A proline sat at the heart of the site, on a loop between two helices of L-threonylcarbamoyladenylate synthase from Chloroflexota. That protein was the target, and the binder was a nanobody of 112 residues. Every structure and change in binding here was predicted by computation, not observed.

The target sequence was: MIKTRILSINDPQAIPASKRIIQQGGLIAFPTDTIYGVACDVFNPQAIEAIYAAKGRPVEKALPVLIGDYHQLAELILNPDRRLERITAAFWPGPLTLVLRKNHKIPHQLSADVTIGVRMPNLDFTLTLLRETGPLATTSANRFRGPNPVDANDVIAQLGGRIDLLIDGGVTPGQTASTVADLTGRDIRILRPGPISLADLQSVAIDE

The starting nanobody was: EVQLVESGGGLVQAGGSLRLSCVASGITIDNKIMAWYRQPPGNERDWVATILLSMTFYADSVKGRFTVSRDNAKNTLYLQMNSLEPEDTATYYCWDNSSDIWGQGTLVTVSS

The two are predicted to dock like this:
Amino acid sequence: MIKTRILSINDPQAIPASKRIIQQGGLIAFPTDTIYGVACDVFNPQAIEAIYAAKGRPVEKALPVLIGDYHQLAELILNPDRRLERITAAFWPGPLTLVLRKNHKIPHQLSADVTIGVRMPNLDFTLTLLRETGPLATTSANRFRGPNPVDANDVIAQLGGRIDLLIDGGVTPGQTASTVADLTGRDIRILRPGPISLADLQSVAIDE
Amino acid sequence: EVQLVESGGGLVQAGGSLRLSCVASGITIDNKIMAWYRQPPGNERDWVATILLSMTFYADSVKGRFTVSRDNAKNTLYLQMNSLEPEDTATYYCWDNSSDIWGQGTLVTVSS
Repeated sequence: MIKTRILSINDPQAIPASKRIIQQGGLIAFPTDTIYGVACDVFNPQAIEAIYAAKGRPVEKALPVLIGDYHQLAELILNPDRRLERITAAFWPGPLTLVLRKNHKIPHQLSADVTIGVRMPNLDFTLTLLRETGPLATTSANRFRGPNPVDANDVIAQLGGRIDLLIDGGVTPGQTASTVADLTGRDIRILRPGPISLADLQSVAIDE
Repeated sequence: EVQLVESGGGLVQAGGSLRLSCVASGITIDNKIMAWYRQPPGNERDWVATILLSMTFYADSVKGRFTVSRDNAKNTLYLQMNSLEPEDTATYYCWDNSSDIWGQGTLVTVSS
């Protein structure tokens, strides 16, 4: 059992401590624009395995990746098309996860498929954090099939003693988790419904 | 096989301009994700600029001074560097996302 450190988003050490822990292959939890997430370095296979262990999550369930800046896509994805540009201009930052073709560098522990889910969360602190840490493999900060974590108490109740750091940003909006949309095929497919609809996506994608 | 060849580096006085070129062979750069990085003497390689489809992104240290662009007819990526400062002194590298290939680099030296 490890001692979970808790820092406020207003603590000047919140981002430096997060960066050190990520670089060391550790686990951090933080608020997003939907619910709290737990995350690790996207390129570290051992850290990825540690997320699955902390959550009791089946290894078959791939982890999405959060980014803080568009340029971070360059190391994560391959061969985007113009729909990506249009859709992200309209809905990122925001509660939309896009399933895209995975870069060869991404460990199979994160995703065994040829695809990767990516999202740019709409929360200024979290965008700043992600710019400093780089892209993070991130999932809900709960035990597998546990309740959605909308505040620090929810995270501690489920993952306390299993993660290195929790950034306390108060109560997240508690909305339905992000929309998950697959852009790898000719047609856009909704894999998980959320705040952004198929019609929303189609209206932007066909406007060439 | 994929190759990236940078050129256009050299010695320039502070306040000056240079345009770097990266000629690609073995791939077509149209709609590729490509980037410029730089390695200052004795330091790690730092990200400079990325082109992703029609979108361009820049490190804070170069915003407003550097412009990344591509010419699909010449299969060439460019980095236009204006208002150069001594801190811009580095070896500049072109990188292609899909092949994960780096060029050999071109040295830029900015004198005060």

Numbering ran sequentially along each chain, with no antibody scheme. That proline, target P80, lay against the binder's I33 in CDR1 and L53 in CDR2. Each set of binder mutations was made on the best sequence so far, the working design.

We began with D30→K and M55→W, and the predicted hold on the target was looser. Position 30, in CDR1, made no steady contact either way. In CDR2, tryptophan kept methionine's contact with target E85 and added Y70 and L84, while binder W95 left target A74. Neither mutation could be blamed alone.

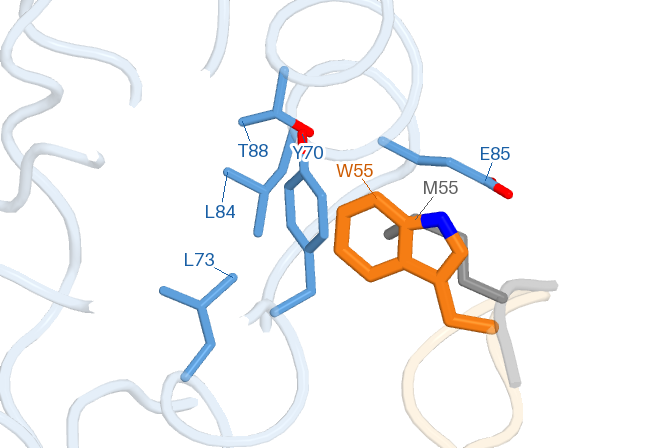
M55→W is shown near target Y70, L84 and E85, with the old side chain gray, the new one orange and target residues blue. Throughout, dashed lines are the polar contacts of just the one model drawn; only those that persist from model to model count as bonds in the text.

Within CDR2, T50→A, L53→I and S54→F sharply decreased predicted affinity. No reliable pose emerged. Phenylalanine could not supply the hydroxyl that serine had offered target E85, which was one plausible cause.

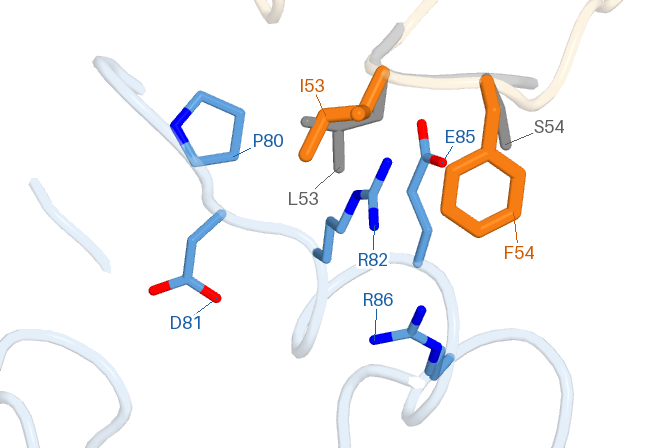
L53→I and S54→F are shown beside target P80, D81 and E85.

With S98→D and D100→Y in CDR3, the binder was expected to be looser than the working design. Aspartate rested on target L78, and tyrosine hydrogen-bonded to target N103. But the salt bridge to target K105 disappeared, as did binder N97's bond to the backbone of target I77, and those losses may have outweighed the gains.

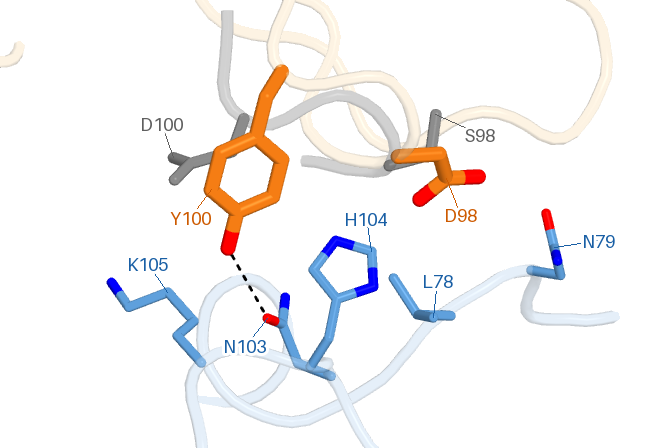
S98→D and D100→Y appear with target L78, N103 and K105.

The effect of I33→V, L52→N and N97→A on modelled engagement was a large reduction, with no dependable pose. The original residues had covered a nonpolar patch at target L73, A74, I77 and P80 and bonded to its backbone. Trimming two and making the other polar probably undermined that fit.

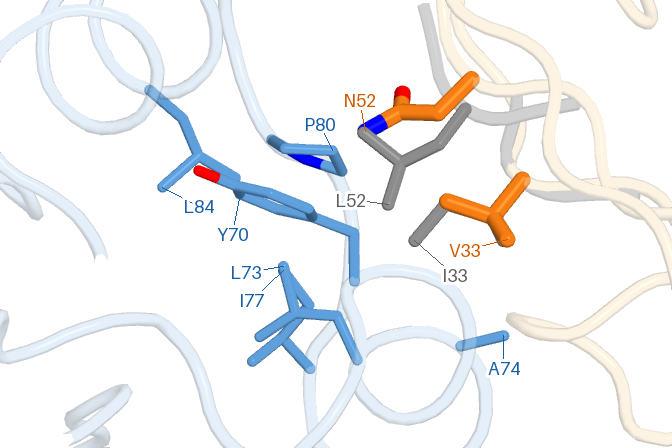
I33→V and L52→N are laid onto the earlier pose, near target L73, I77 and P80.

The predicted affinity of the L53→F, N97→W design came out far behind. Again its placement was uncertain. Binder N97 had hydrogen-bonded to the backbone of target A74 and I77, a job for which a bulky indole seemed poorly shaped.

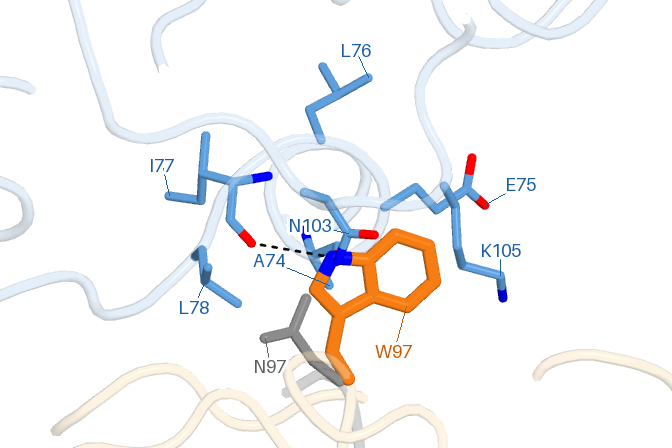
N97→W is shown beside target A74, I77 and L78.

Next came K32→R, S54→R and N97→D, and the computed hold was much looser. There was no trustworthy pose to inspect. Arginine at 54 might have complemented target E85, but aspartate at 97 lacked the amide hydrogens that backbone carbonyls accept.

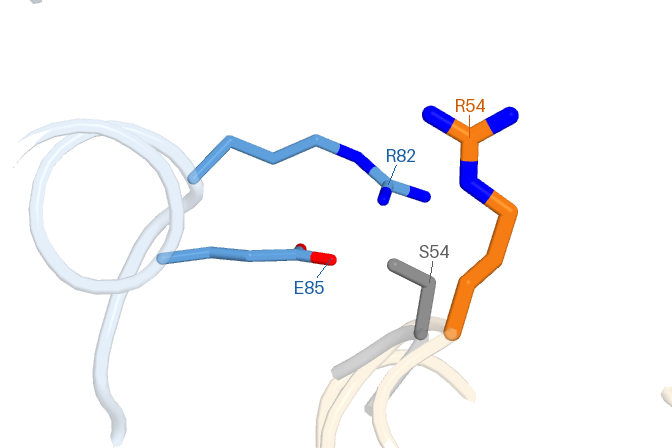
S54→R is laid onto the earlier pose, near target R82 and E85.

Together, N31→Y, L53→F and S98→Y decreased predicted affinity. Phenylalanine extended leucine's contacts to target R82 and E85, binder Y98 leaned on target N79, and binder Y31 found no steady partner. Meanwhile binder D100 lost its salt bridge to target K105, perhaps costing more than the rings returned.

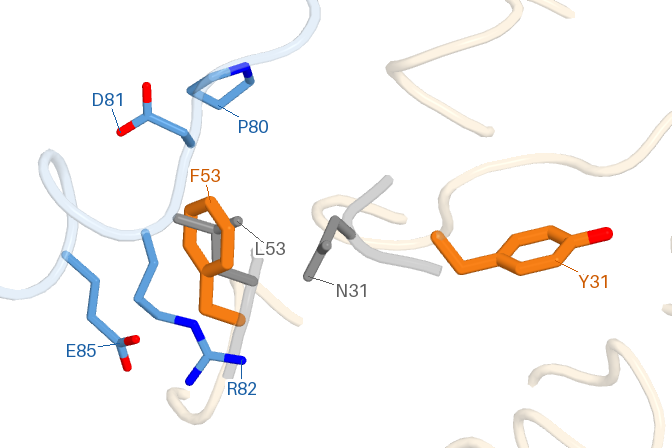
L53→F and N31→Y appear with target P80, R82 and E85.

With L52→I and S98→R, the binder was predicted to be far tighter, and this replaced the starting sequence as the working design. The contacts at these positions did not explain it. Leucine had rested on target L73, whereas isoleucine only brushed that residue and its neighbours. Arginine, like serine, merely grazed target L78 and N79.

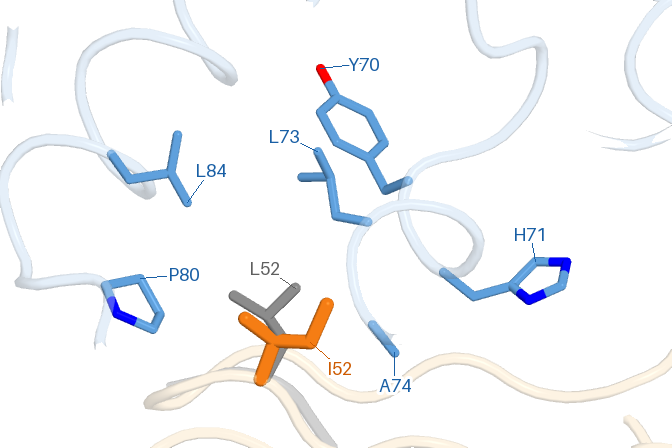
L52→I is shown among target Y70, L73, A74 and P80.

After M55→W and R98→E, modelled engagement was comparable to that of the working design, which stayed in place. Tryptophan spread from target E85 across Y70, L73 and L84. Glutamate hydrogen-bonded to target N79 and paired with target R101. Possibly offsetting this, the binder lost its bond to the target's I77 backbone and its salt bridge to K105.

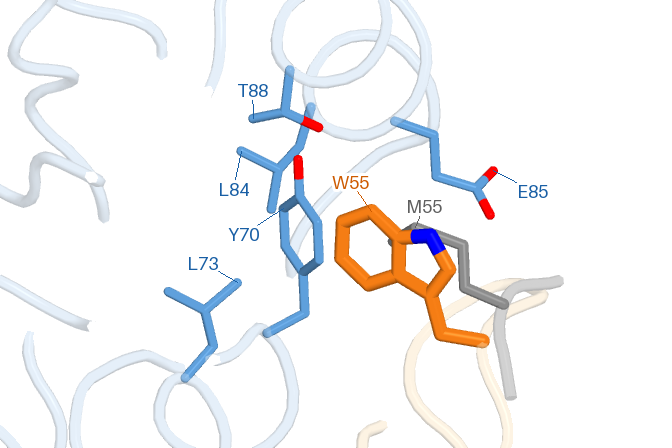
M55→W appears against target Y70, L73, L84 and E85.

The computed affinity of the M55→W, R98→S design came out about even, and it was not kept. Tryptophan made the same broad contacts, the same two polar links vanished, and serine only skimmed the target loop. Alongside binder W55, then, serine and glutamate at 98 fared much alike.

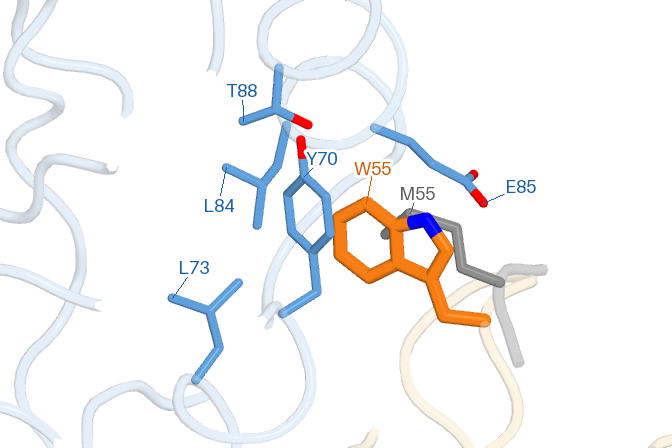
M55→W is drawn with target Y70, L73, L84 and T88.

Then came K32→R and I52→L, and the predicted hold was much looser. In the working design, binder K32 had hydrogen-bonded to target N79 and the P80 backbone, whereas arginine made no lasting contact. The restored leucine touched target P80. Either the lost bonds or the altered branching at 52 could have been responsible.

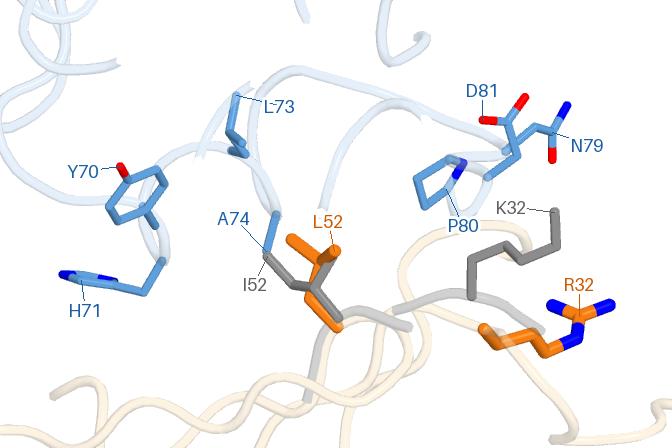
I52→L and K32→R are shown near target L73, N79 and P80.

Within the binder, I33→V and D100→E greatly decreased computed affinity. Valine, one carbon smaller, still met target A74 and P80 but no longer reached I77. Glutamate lay against target K105 without the salt bridge. Both conservative mutations had therefore removed an interaction.

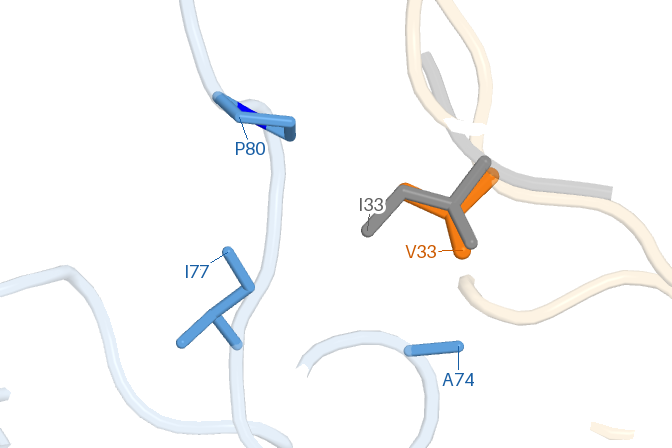
I33→V appears beside target A74, I77 and P80.

With L53→G and S54→P, binding was expected to be far looser. Glycine left almost nothing of leucine's packing against target P80 and D81, and proline gave up the hydrogen bond to target E85. Proline has neither a hydroxyl nor a backbone NH, so it seemed a poor partner for that carboxylate.

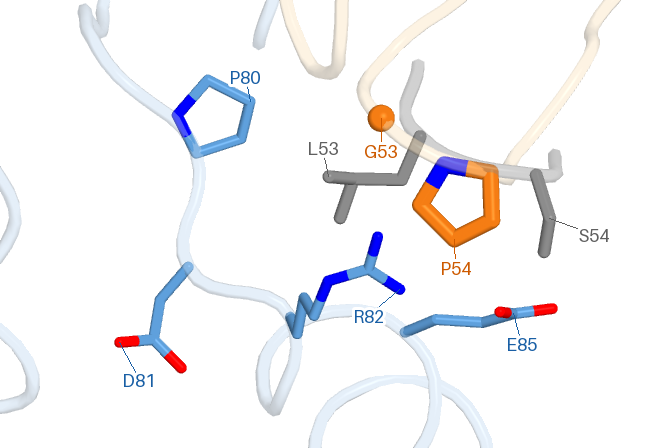
L53→G and S54→P are shown with target P80, D81 and E85.

The effect of N97→Q, R98→E and D100→E on predicted engagement was an improvement, and all three entered the working design. Glutamine kept the bonds to the backbone of target A74 and I77. Binder E98 engaged target L78, N79 and R101, while binder E100 held the salt bridge to target K105. Binder T50 also gained a hydrogen bond to target H71. Perhaps the advantage lay in reaching target R101 without surrendering the older polar links.

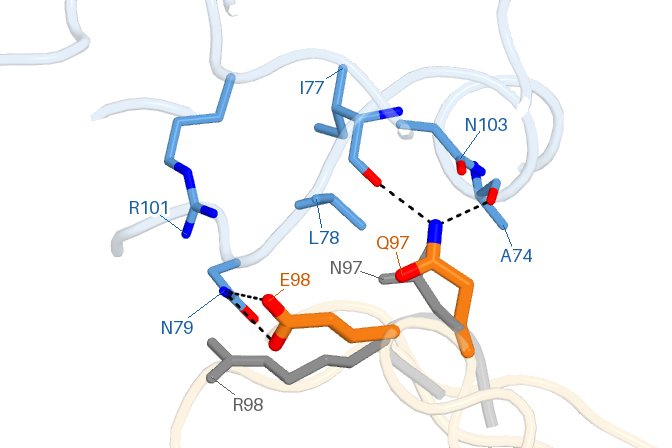
N97→Q and R98→E appear with target A74, I77, N79 and R101.

Set against that design, the predicted affinity with Q97→N and E98→A came out behind. Asparagine made the same backbone bonds, but alanine lost target N79 and R101 and scarcely reached L78. That pointed toward the missing glutamate, although the mutations were not separated.

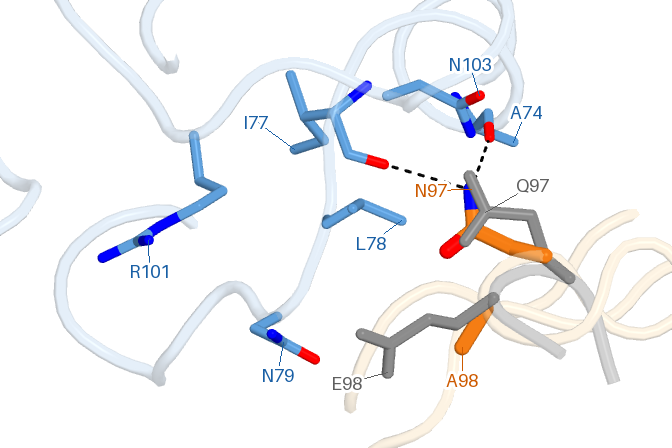
Q97→N and E98→A are shown near target I77, L78, N79 and R101.

Next came K32→R and M55→W. The predicted hold was tighter, and both were carried forward. Arginine gave up lysine's hydrogen bond to target N79. Tryptophan added target L73 and L84 to methionine's contacts with Y70 and E85, and binder L53 also reached target L84. The broad ring plausibly suited this largely nonpolar surface, and this time the CDR3 links survived.

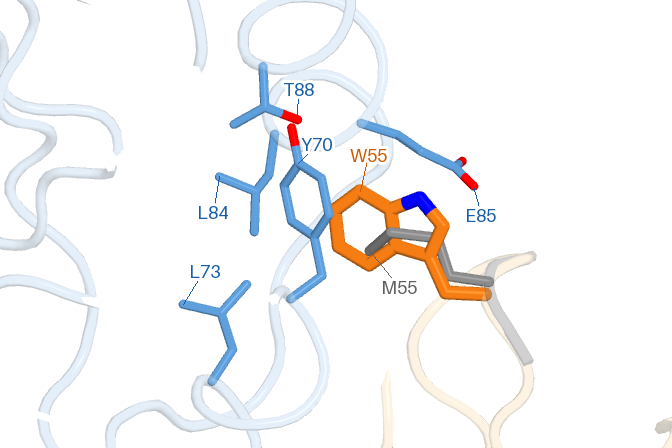
M55→W is shown among target Y70, L73, L84 and E85.

Together, N31→E, L53→G and F57→E steeply decreased predicted affinity, and no convincing pose remained. Binder N31 had touched target N79, L53 had covered the target around P80, and F57 had lain against target Y70 and H71. Removing one hydrophobic side chain and charging another probably stripped away important packing.

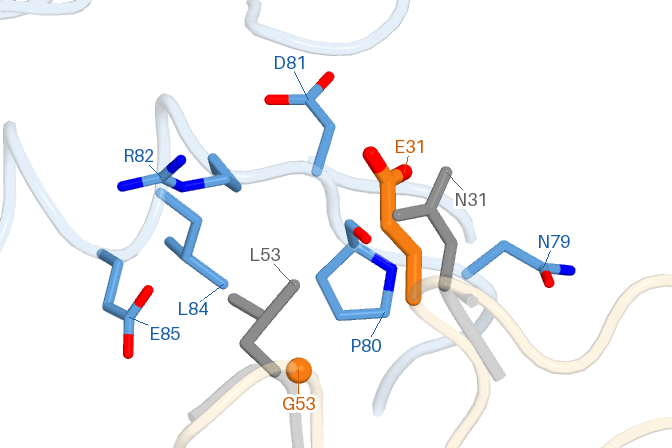
L53→G and N31→E are laid onto the earlier pose, near target N79, P80 and D81.

The best design overall thus carried K32→R, L52→I, M55→W, N97→Q, S98→E and D100→E. It was predicted to bind far better than the start, with a confidently modelled interface.

Its sequence was: EVQLVESGGGLVQAGGSLRLSCVASGITIDNRIMAWYRQPPGNERDWVATIILSWTFYADSVKGRFTVSRDNAKNTLYLQMNSLEPEDTATYYCWDQESEIWGQGTLVTVSS

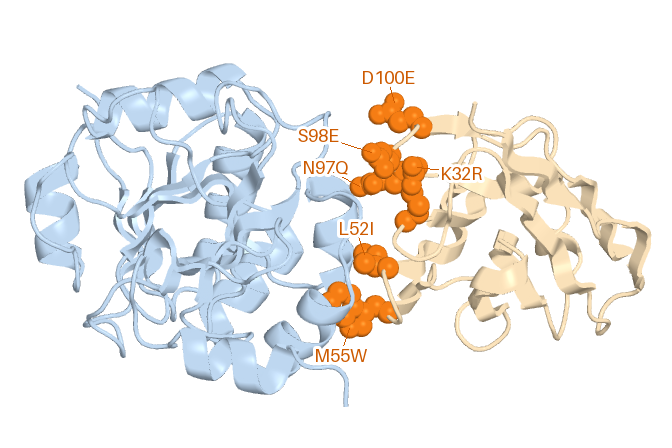
The whole final complex is shown with the target pale blue, the binder pale orange and the side chains that differ from the start as orange spheres.

So what did this target want? The predictions favored a hydrophobic centre, with binder I33 and L53 around target P80, I52 by target A74, and aromatic W47, W55 and F57 along the helix bearing target Y70 and H71. Tryptophan at 55 was part of a gain only in the presence of R32 and the revised CDR3. Around that centre they favored matched polar groups on the binder: hydroxyls at 50 and 54 for target H71 and E85, an amide at 97 for the target backbone, and acids at 98 and 100 for target R101 and K105.

They disfavored designs that shrank binder I33, reduced L53 to glycine, replaced S54, charged position 57 or abandoned the amide at 97. Since those mutations always came in company, each warning remained an inference. Added contacts tended to pay off in the predictions only when the existing links to the target's I77 backbone and K105 stayed intact.